Biochemist: The target is a thioredoxin family protein from Virgibacillus.

Target sequence: MIHITFYTKAKCSLCDEALSLVELLINDYSCTLEIRDIYSNEEWLEKYHLSIPVISVDGIELNCEQISFESLDATFREAQKKHKA

Starting nanobody, numbered sequentially like the target: QVQLVESGGGLVQAGGSLRLSCAASGRTDSIKMMGWFRQAPGKERESVAAISRKGNIIHYADSVKGRFTISRDNSKNTVYLQMNSLKPEDTAVYYCAAQDRIGVLYPEYVDYWGQGTQVTVSS

Structure prediction before any mutation:
Amino acid sequence: MIHITFYTKAKCSLCDEALSLVELLINDYSCTLEIRDIYSNEEWLEKYHLSIPVISVDGIELNCEQISFESLDATFREAQKKHKA
Amino acid sequence: QVQLVESGGGLVQAGGSLRLSCAASGRTDSIKMMGWFRQAPGKERESVAAISRKGNIIHYADSVKGRFTISRDNSKNTVYLQMNSLKPEDTAVYYCAAQDRIGVLYPEYVDYWGQGTQVTVSS
Repeated sequence: MIHITFYTKAKCSLCDEALSLVELLINDYSCTLEIRDIYSNEEWLEKYHLSIPVISVDGIELNCEQISFESLDATFREAQKKHKA
Repeated sequence: QVQLVESGGGLVQAGGSLRLSCAASGRTDSIKMMGWFRQAPGKERESVAAISRKGNIIHYADSVKGRFTISRDNSKNTVYLQMNSLKPEDTAVYYCAAQDRIGVLYPEYVDYWGQGTQVTVSS
């Protein structure tokens, strides 16, 4: 099962858009998603505040400049392939 | 129109456990996230945990992670919050909440609120 973490914050339209893309794709794969608000944890805020949204798929991170439907789908496919191997 | 009804609140000693339930009724098809807020006396309402309709998207507040577990019964439109290792600072009114979008439950996004159930943790 693929483990996904999504870093977001309140009042972030880019985060909301990225999560909508994840929603379109996520149910085509065997995975779970944990959402993290970066303002609830000082380490997450310090690490991610300039790059959110950030998604981690089995430890492979995509930041706000890298997230797209195509990049998410490709990343999910690679992660699923590893679980089949 | 959606109605949310909470149950399971009460008084418990520190270290104890409680299980909250929230049953949704009405036009529930648009709900994408359900979960819980809490509000302690003199404090702002805060998000506690949320789960998606399919159960595969989850959020926990840092203060409850590892102690609280959110789950759902797809056949009953019911969401549960199992609260273990309770502390006096968990004392609050717990509100079921639902929203029409995936994400953390933020008050400005919540479309439906329950009436609240009191949880009191004594030392």

Structural biologist: Every structure and outcome here comes from a prediction model, and no binding was measured.

Biochemist: What does I102L do in the nanobody's CDR3?

Structural biologist: Predicted binding is unchanged. Leucine rests against the target's helical residues L19 and E23 just as isoleucine does, so either shape seems to fit. The starting design remains the template, the best design so far.

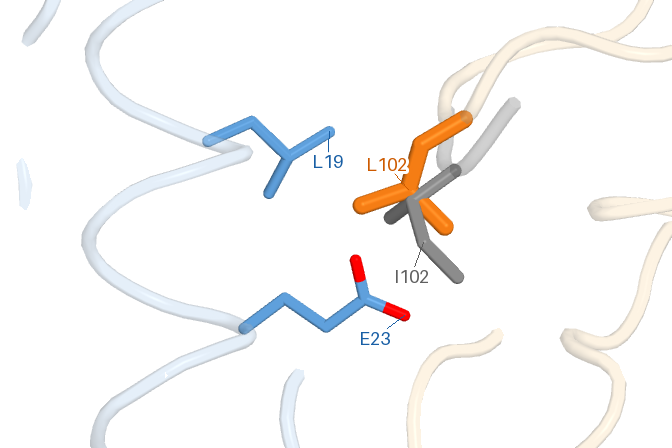
I102L beside target L19 and E23, with the old side chain gray, the new one orange and target residues blue. Only one of the repeated predictions is pictured each time, with dashes for its possible hydrogen bonds; the description keeps to bonds found in a majority of the models.

Biochemist: And R101Y + Y106P + Y109F, all in CDR3?

Structural biologist: That is predicted to destabilize the complex severely, leaving no reliable pose. In the template, R101 and Y109 make polar contacts with target D16, while Y106 hydrogen-bonds to target D37 and the A10 backbone. The replacements remove the groups responsible, but their effects can't be separated.

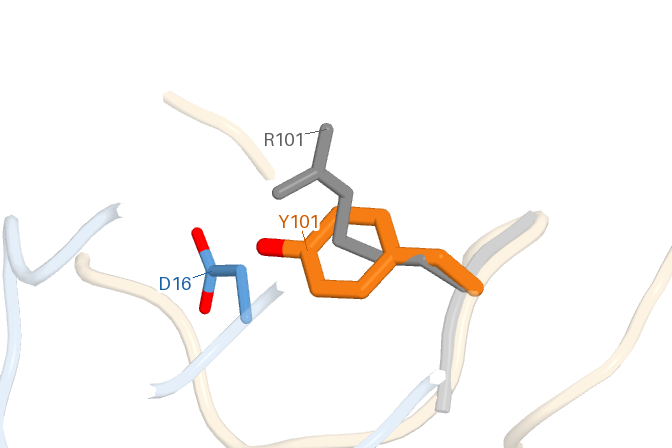
R101Y near target D16, with the variant overlaid on the template's pose.

Biochemist: What about V104S?

Structural biologist: Predicted affinity decreases sharply, and the model cannot place the nanobody with confidence. V104 lies against target I35, and a small, polar serine probably covers that hydrophobic surface poorly.

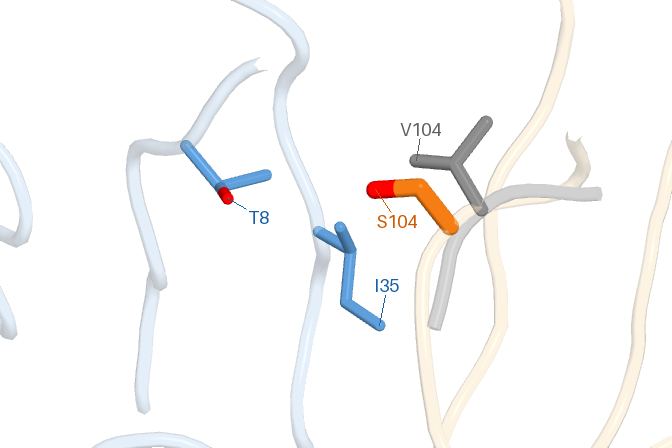
V104S with target T8 and I35.

Biochemist: How does I58T + R101K + V104I fare?

Structural biologist: The modelled interaction gets stronger, and this becomes the template. In CDR2, T58 keeps the backbone hydrogen bonds to target strand residues L33 and I35. K101 gives up arginine's salt bridge to target D16, while I104 reaches beyond target I35 to T8 and D37. Fuller packing may explain the gain, though no mutation is isolated.

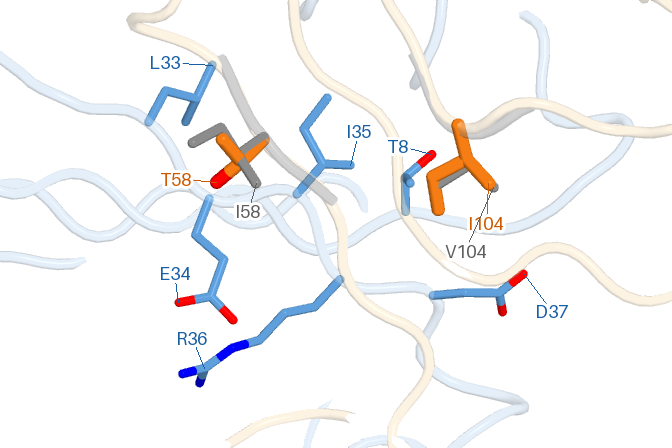
I58T and V104I with target T8 and L33 through D37.

Biochemist: From there, I102L + I104L + Y106R?

Structural biologist: The combination is predicted to be tolerated, without displacing the template. L102 keeps its contacts, and L104 adds target K9. R106 still touches target A10 but lacks tyrosine's hydrogen bonds, so these appear dispensable in this setting.

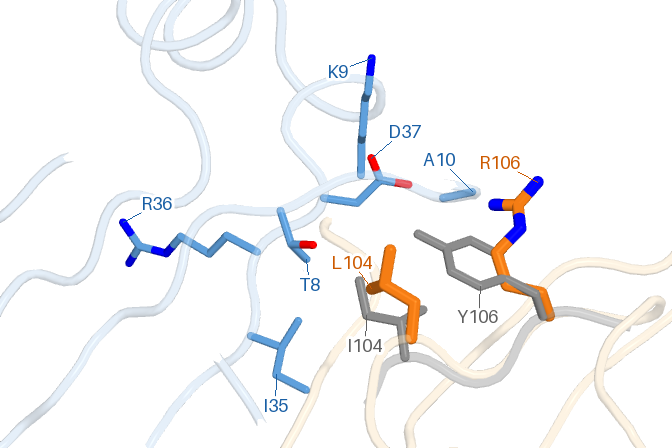
I104L and Y106R with target T8 through A10 and I35 through D37.

Biochemist: What happens with Y106D alone?

Structural biologist: Predicted binding is reduced. Aspartate forms a salt bridge with target K11 but loses the contacts with target A10 and D37. Since the arginine variant holds up, the trouble may be a short side chain that leaves A10 uncovered, or negative charge near D37.

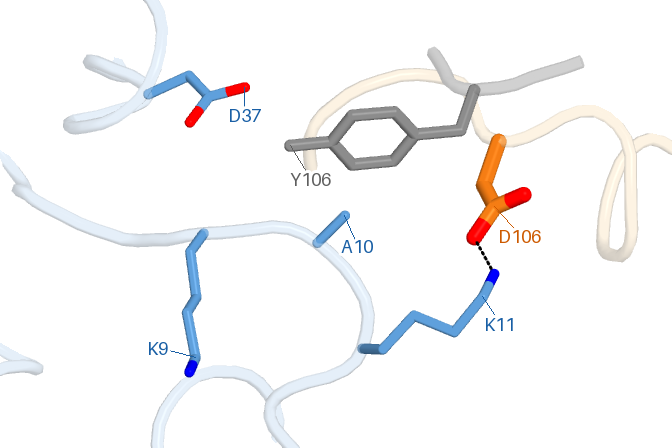
Y106D with target K9, A10, K11 and D37.

Biochemist: And N56R + I104Y + Y109L?

Structural biologist: Predicted affinity stays about level, so the template stands. In CDR2, R56 trades a hydrogen bond to target N27 for bonds to the target backbone at I26, Y29 and C31. Y104 still covers target I35 and D37. L109 makes no lasting contact, but Y109 only grazes the target in this template anyway.

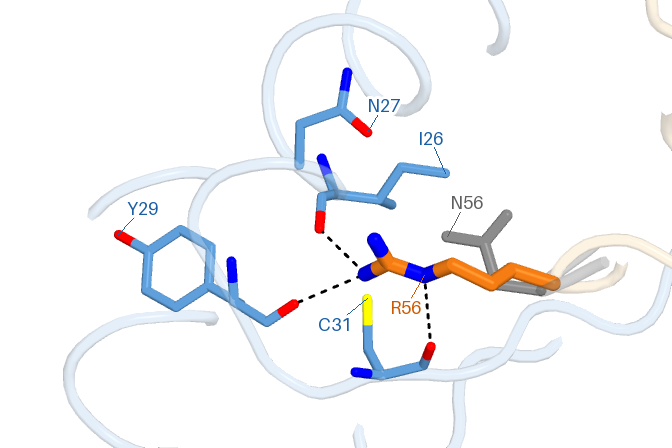
N56R with target I26, N27, Y29 and C31.

Biochemist: What about D100N + I102L + Y109R?

Structural biologist: This is predicted to stabilize the complex, and all three mutations carry forward. R109 forms a salt bridge with target D16, L102 keeps the helix contacts, and position 100 has no steady contact before or after. The new charge pair is a plausible cause, but this variant can't establish that.

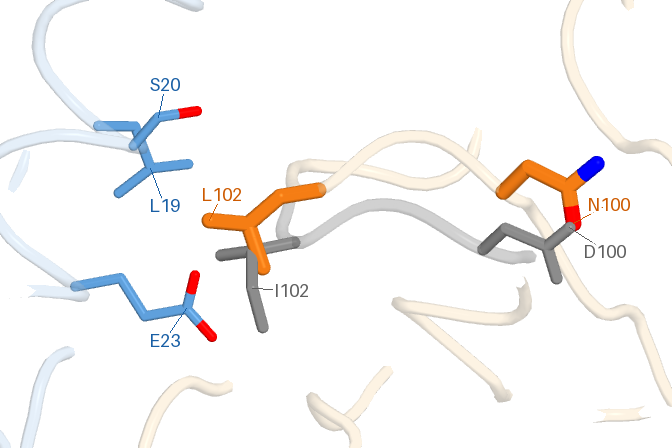
I102L and D100N with target L19, S20 and E23.

Biochemist: How about N56T + L102N + I104L?

Structural biologist: The modelled interaction gets much weaker, with no trustworthy pose. Leucine at 104 is tolerated in an earlier combination, so I suspect the polar N102, which replaces a leucine lying on target L19. T56 could also disturb the backbone pairing with target L33.

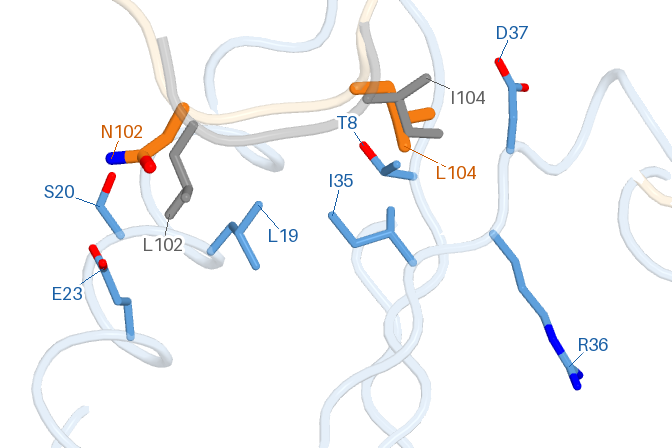
I104L and L102N overlaid on the template's pose, with target T8, L19, S20, E23 and I35 through D37.

Biochemist: And I57T + G103D + Y106F?

Structural biologist: These are predicted to be very damaging together. In CDR2, T57 keeps target L33 and I35 but loses isoleucine's reach to E23 and I26. D103 brings negative charge close to target D16, and F106 lacks the hydrogen bonds to target A10 and D37. Any of these could contribute.

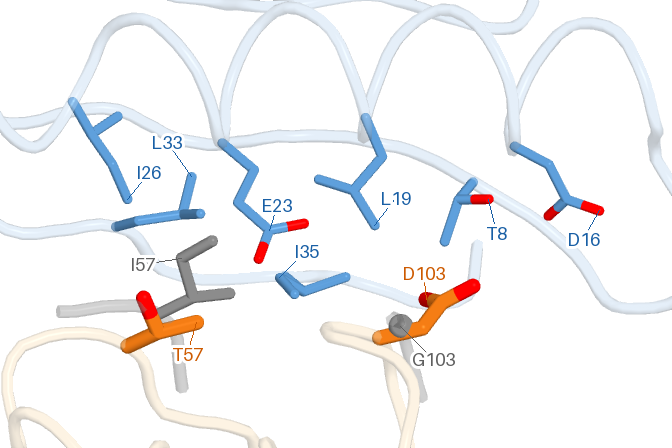
I57T and G103D with target T8, D16, L19, E23, I26, L33 and I35.

Biochemist: What does S52N do in CDR2?

Structural biologist: Predicted binding is improved, making this the new template. Serine has no steady target contact, and asparagine only brushes target E23, so the contacts don't really explain the gain.

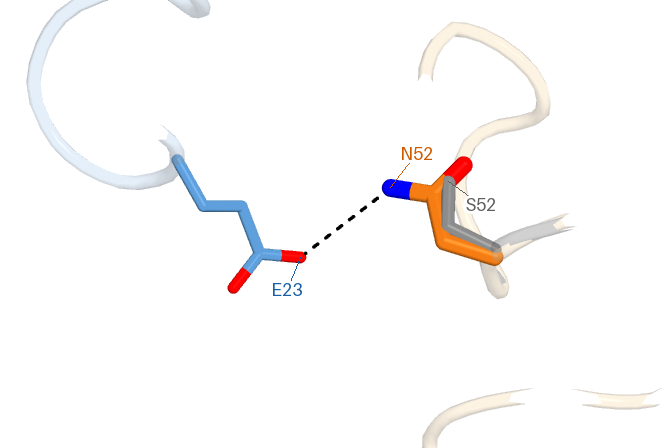
S52N near target E23.

Biochemist: What about R53S + N56L + R109D?

Structural biologist: Predicted affinity decreases steeply. S53 just grazes target E23, where R53 has no steady contact, and L56 retains the backbone bond to target L33 while adding contact with I26. The clearest loss is the salt bridge from 109 to target D16, although the mutations are confounded.

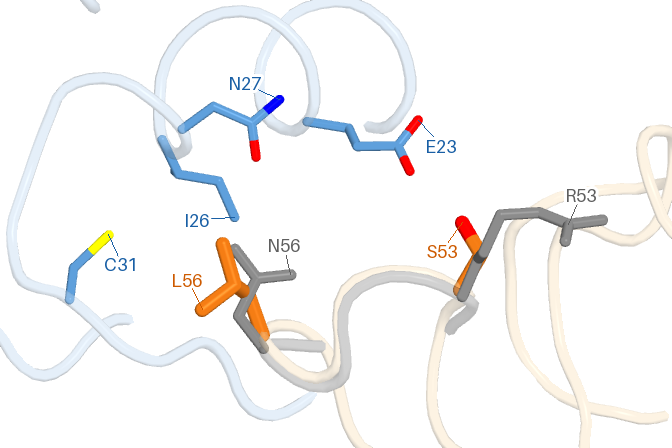
N56L and R53S with target E23, I26, N27 and C31.

Biochemist: And N52K + T58W + G103A?

Structural biologist: They are predicted to destabilize the complex greatly, and no convincing pose emerges. Tryptophan might crowd the strand pairing at 58, alanine might not fit where G103 skims target L19 and I35, and lysine replaces the favorable N52. Those remain guesses.

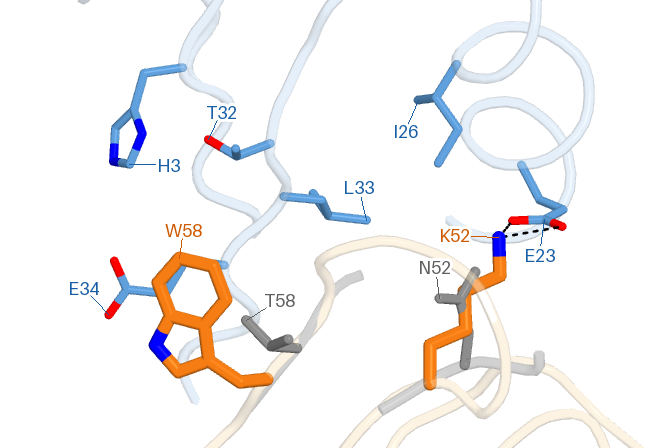
T58W and N52K with target H3, E23, I26, T32, L33 and E34.

Biochemist: How does K54T + T58E + Y106L fare?

Structural biologist: Predicted binding is greatly reduced. Position 54 hardly touches target N27 either way. E58 keeps the backbone bonds but may sit badly near the like-charged target E34. L106 retains contact with target A10 while losing K9 and the hydrogen bonds. I can't apportion the loss.

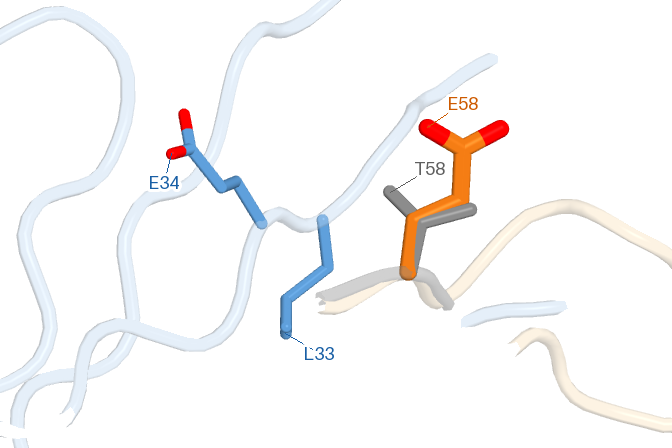
T58E with target L33 and E34.

Biochemist: What about R109D by itself?

Structural biologist: The modelled interaction gets far weaker. The salt bridge to target D16 disappears, and aspartate finds no other partner. This mutation alone could therefore account for the drop with R53S + N56L + R109D. Uncharged residues serve at 109 in earlier designs, so repulsion may add to the cost of the lost bridge.

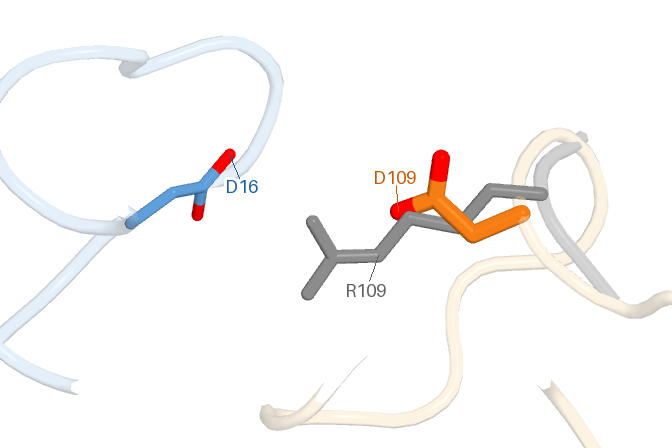
R109D near target D16.

Biochemist: And I104Y by itself?

Structural biologist: It is predicted to be tolerated, with no gain, so I104 stays. Tyrosine loses target T8 but still covers I35 and D37, suggesting room for a larger side chain with a nonpolar face.

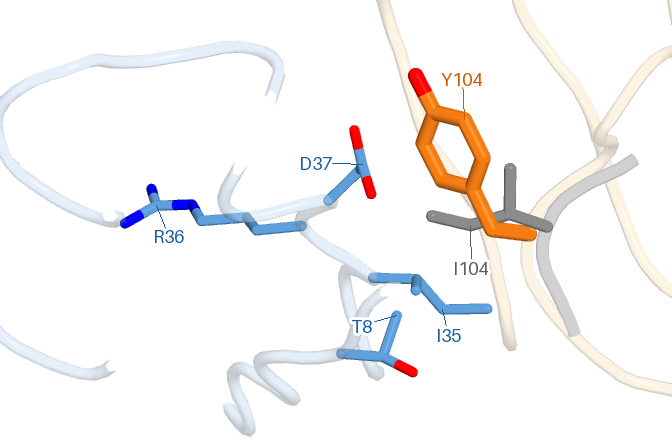
I104Y with target T8, I35, R36 and D37.

Biochemist: Which design comes out best overall?

Structural biologist: The one carrying S52N + I58T + D100N + R101K + I102L + V104I + Y109R. Its predicted binding is greatly improved over the start, and its interface is modelled with confidence.

Final sequence: QVQLVESGGGLVQAGGSLRLSCAASGRTDSIKMMGWFRQAPGKERESVAAINRKGNITHYADSVKGRFTISRDNSKNTVYLQMNSLKPEDTAVYYCAAQNKLGILYPERVDYWGQGTQVTVSS

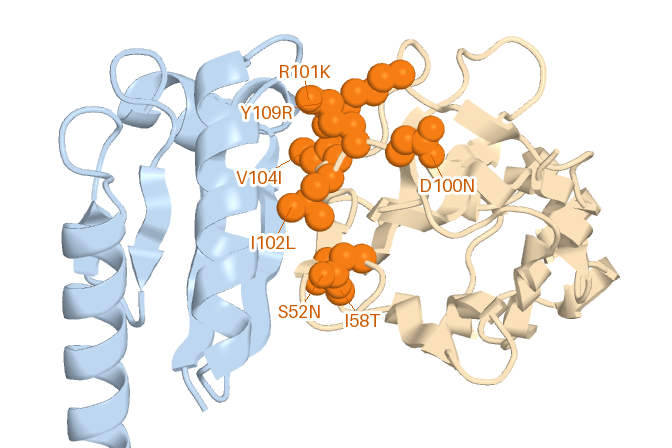
The final complex, with the target pale blue, the nanobody pale orange and side chains that differ from the start as orange spheres.

Biochemist: So what does this target want from a binder?

Structural biologist: The predictions favor a CDR2 whose backbone, at 56 and 58, pairs with the target strand at L33 and I35, with nonpolar I57 bridging strand and helix. Asparagine is preferred to serine at 52, for unclear reasons. Alongside, nanobody H59 rests on target I35, and framework D62 and K65 meet target N41 and E34, though these positions are never varied.

In CDR3, they favor leucine or isoleucine at 102 against target L19 and E23, and a hydrophobic residue at 104 over target I35, where isoleucine, leucine and tyrosine all fit. Tyrosine suits 106 by target A10 and D37, with arginine tolerated in one combination, and arginine suits 109 opposite target D16.

They argue against serine at 104 and aspartate at 106 or 109. Polar residues at 57 or 102, bulky or acidic ones at 58, and replacements for G103 also look risky, but that evidence comes only from combined mutations.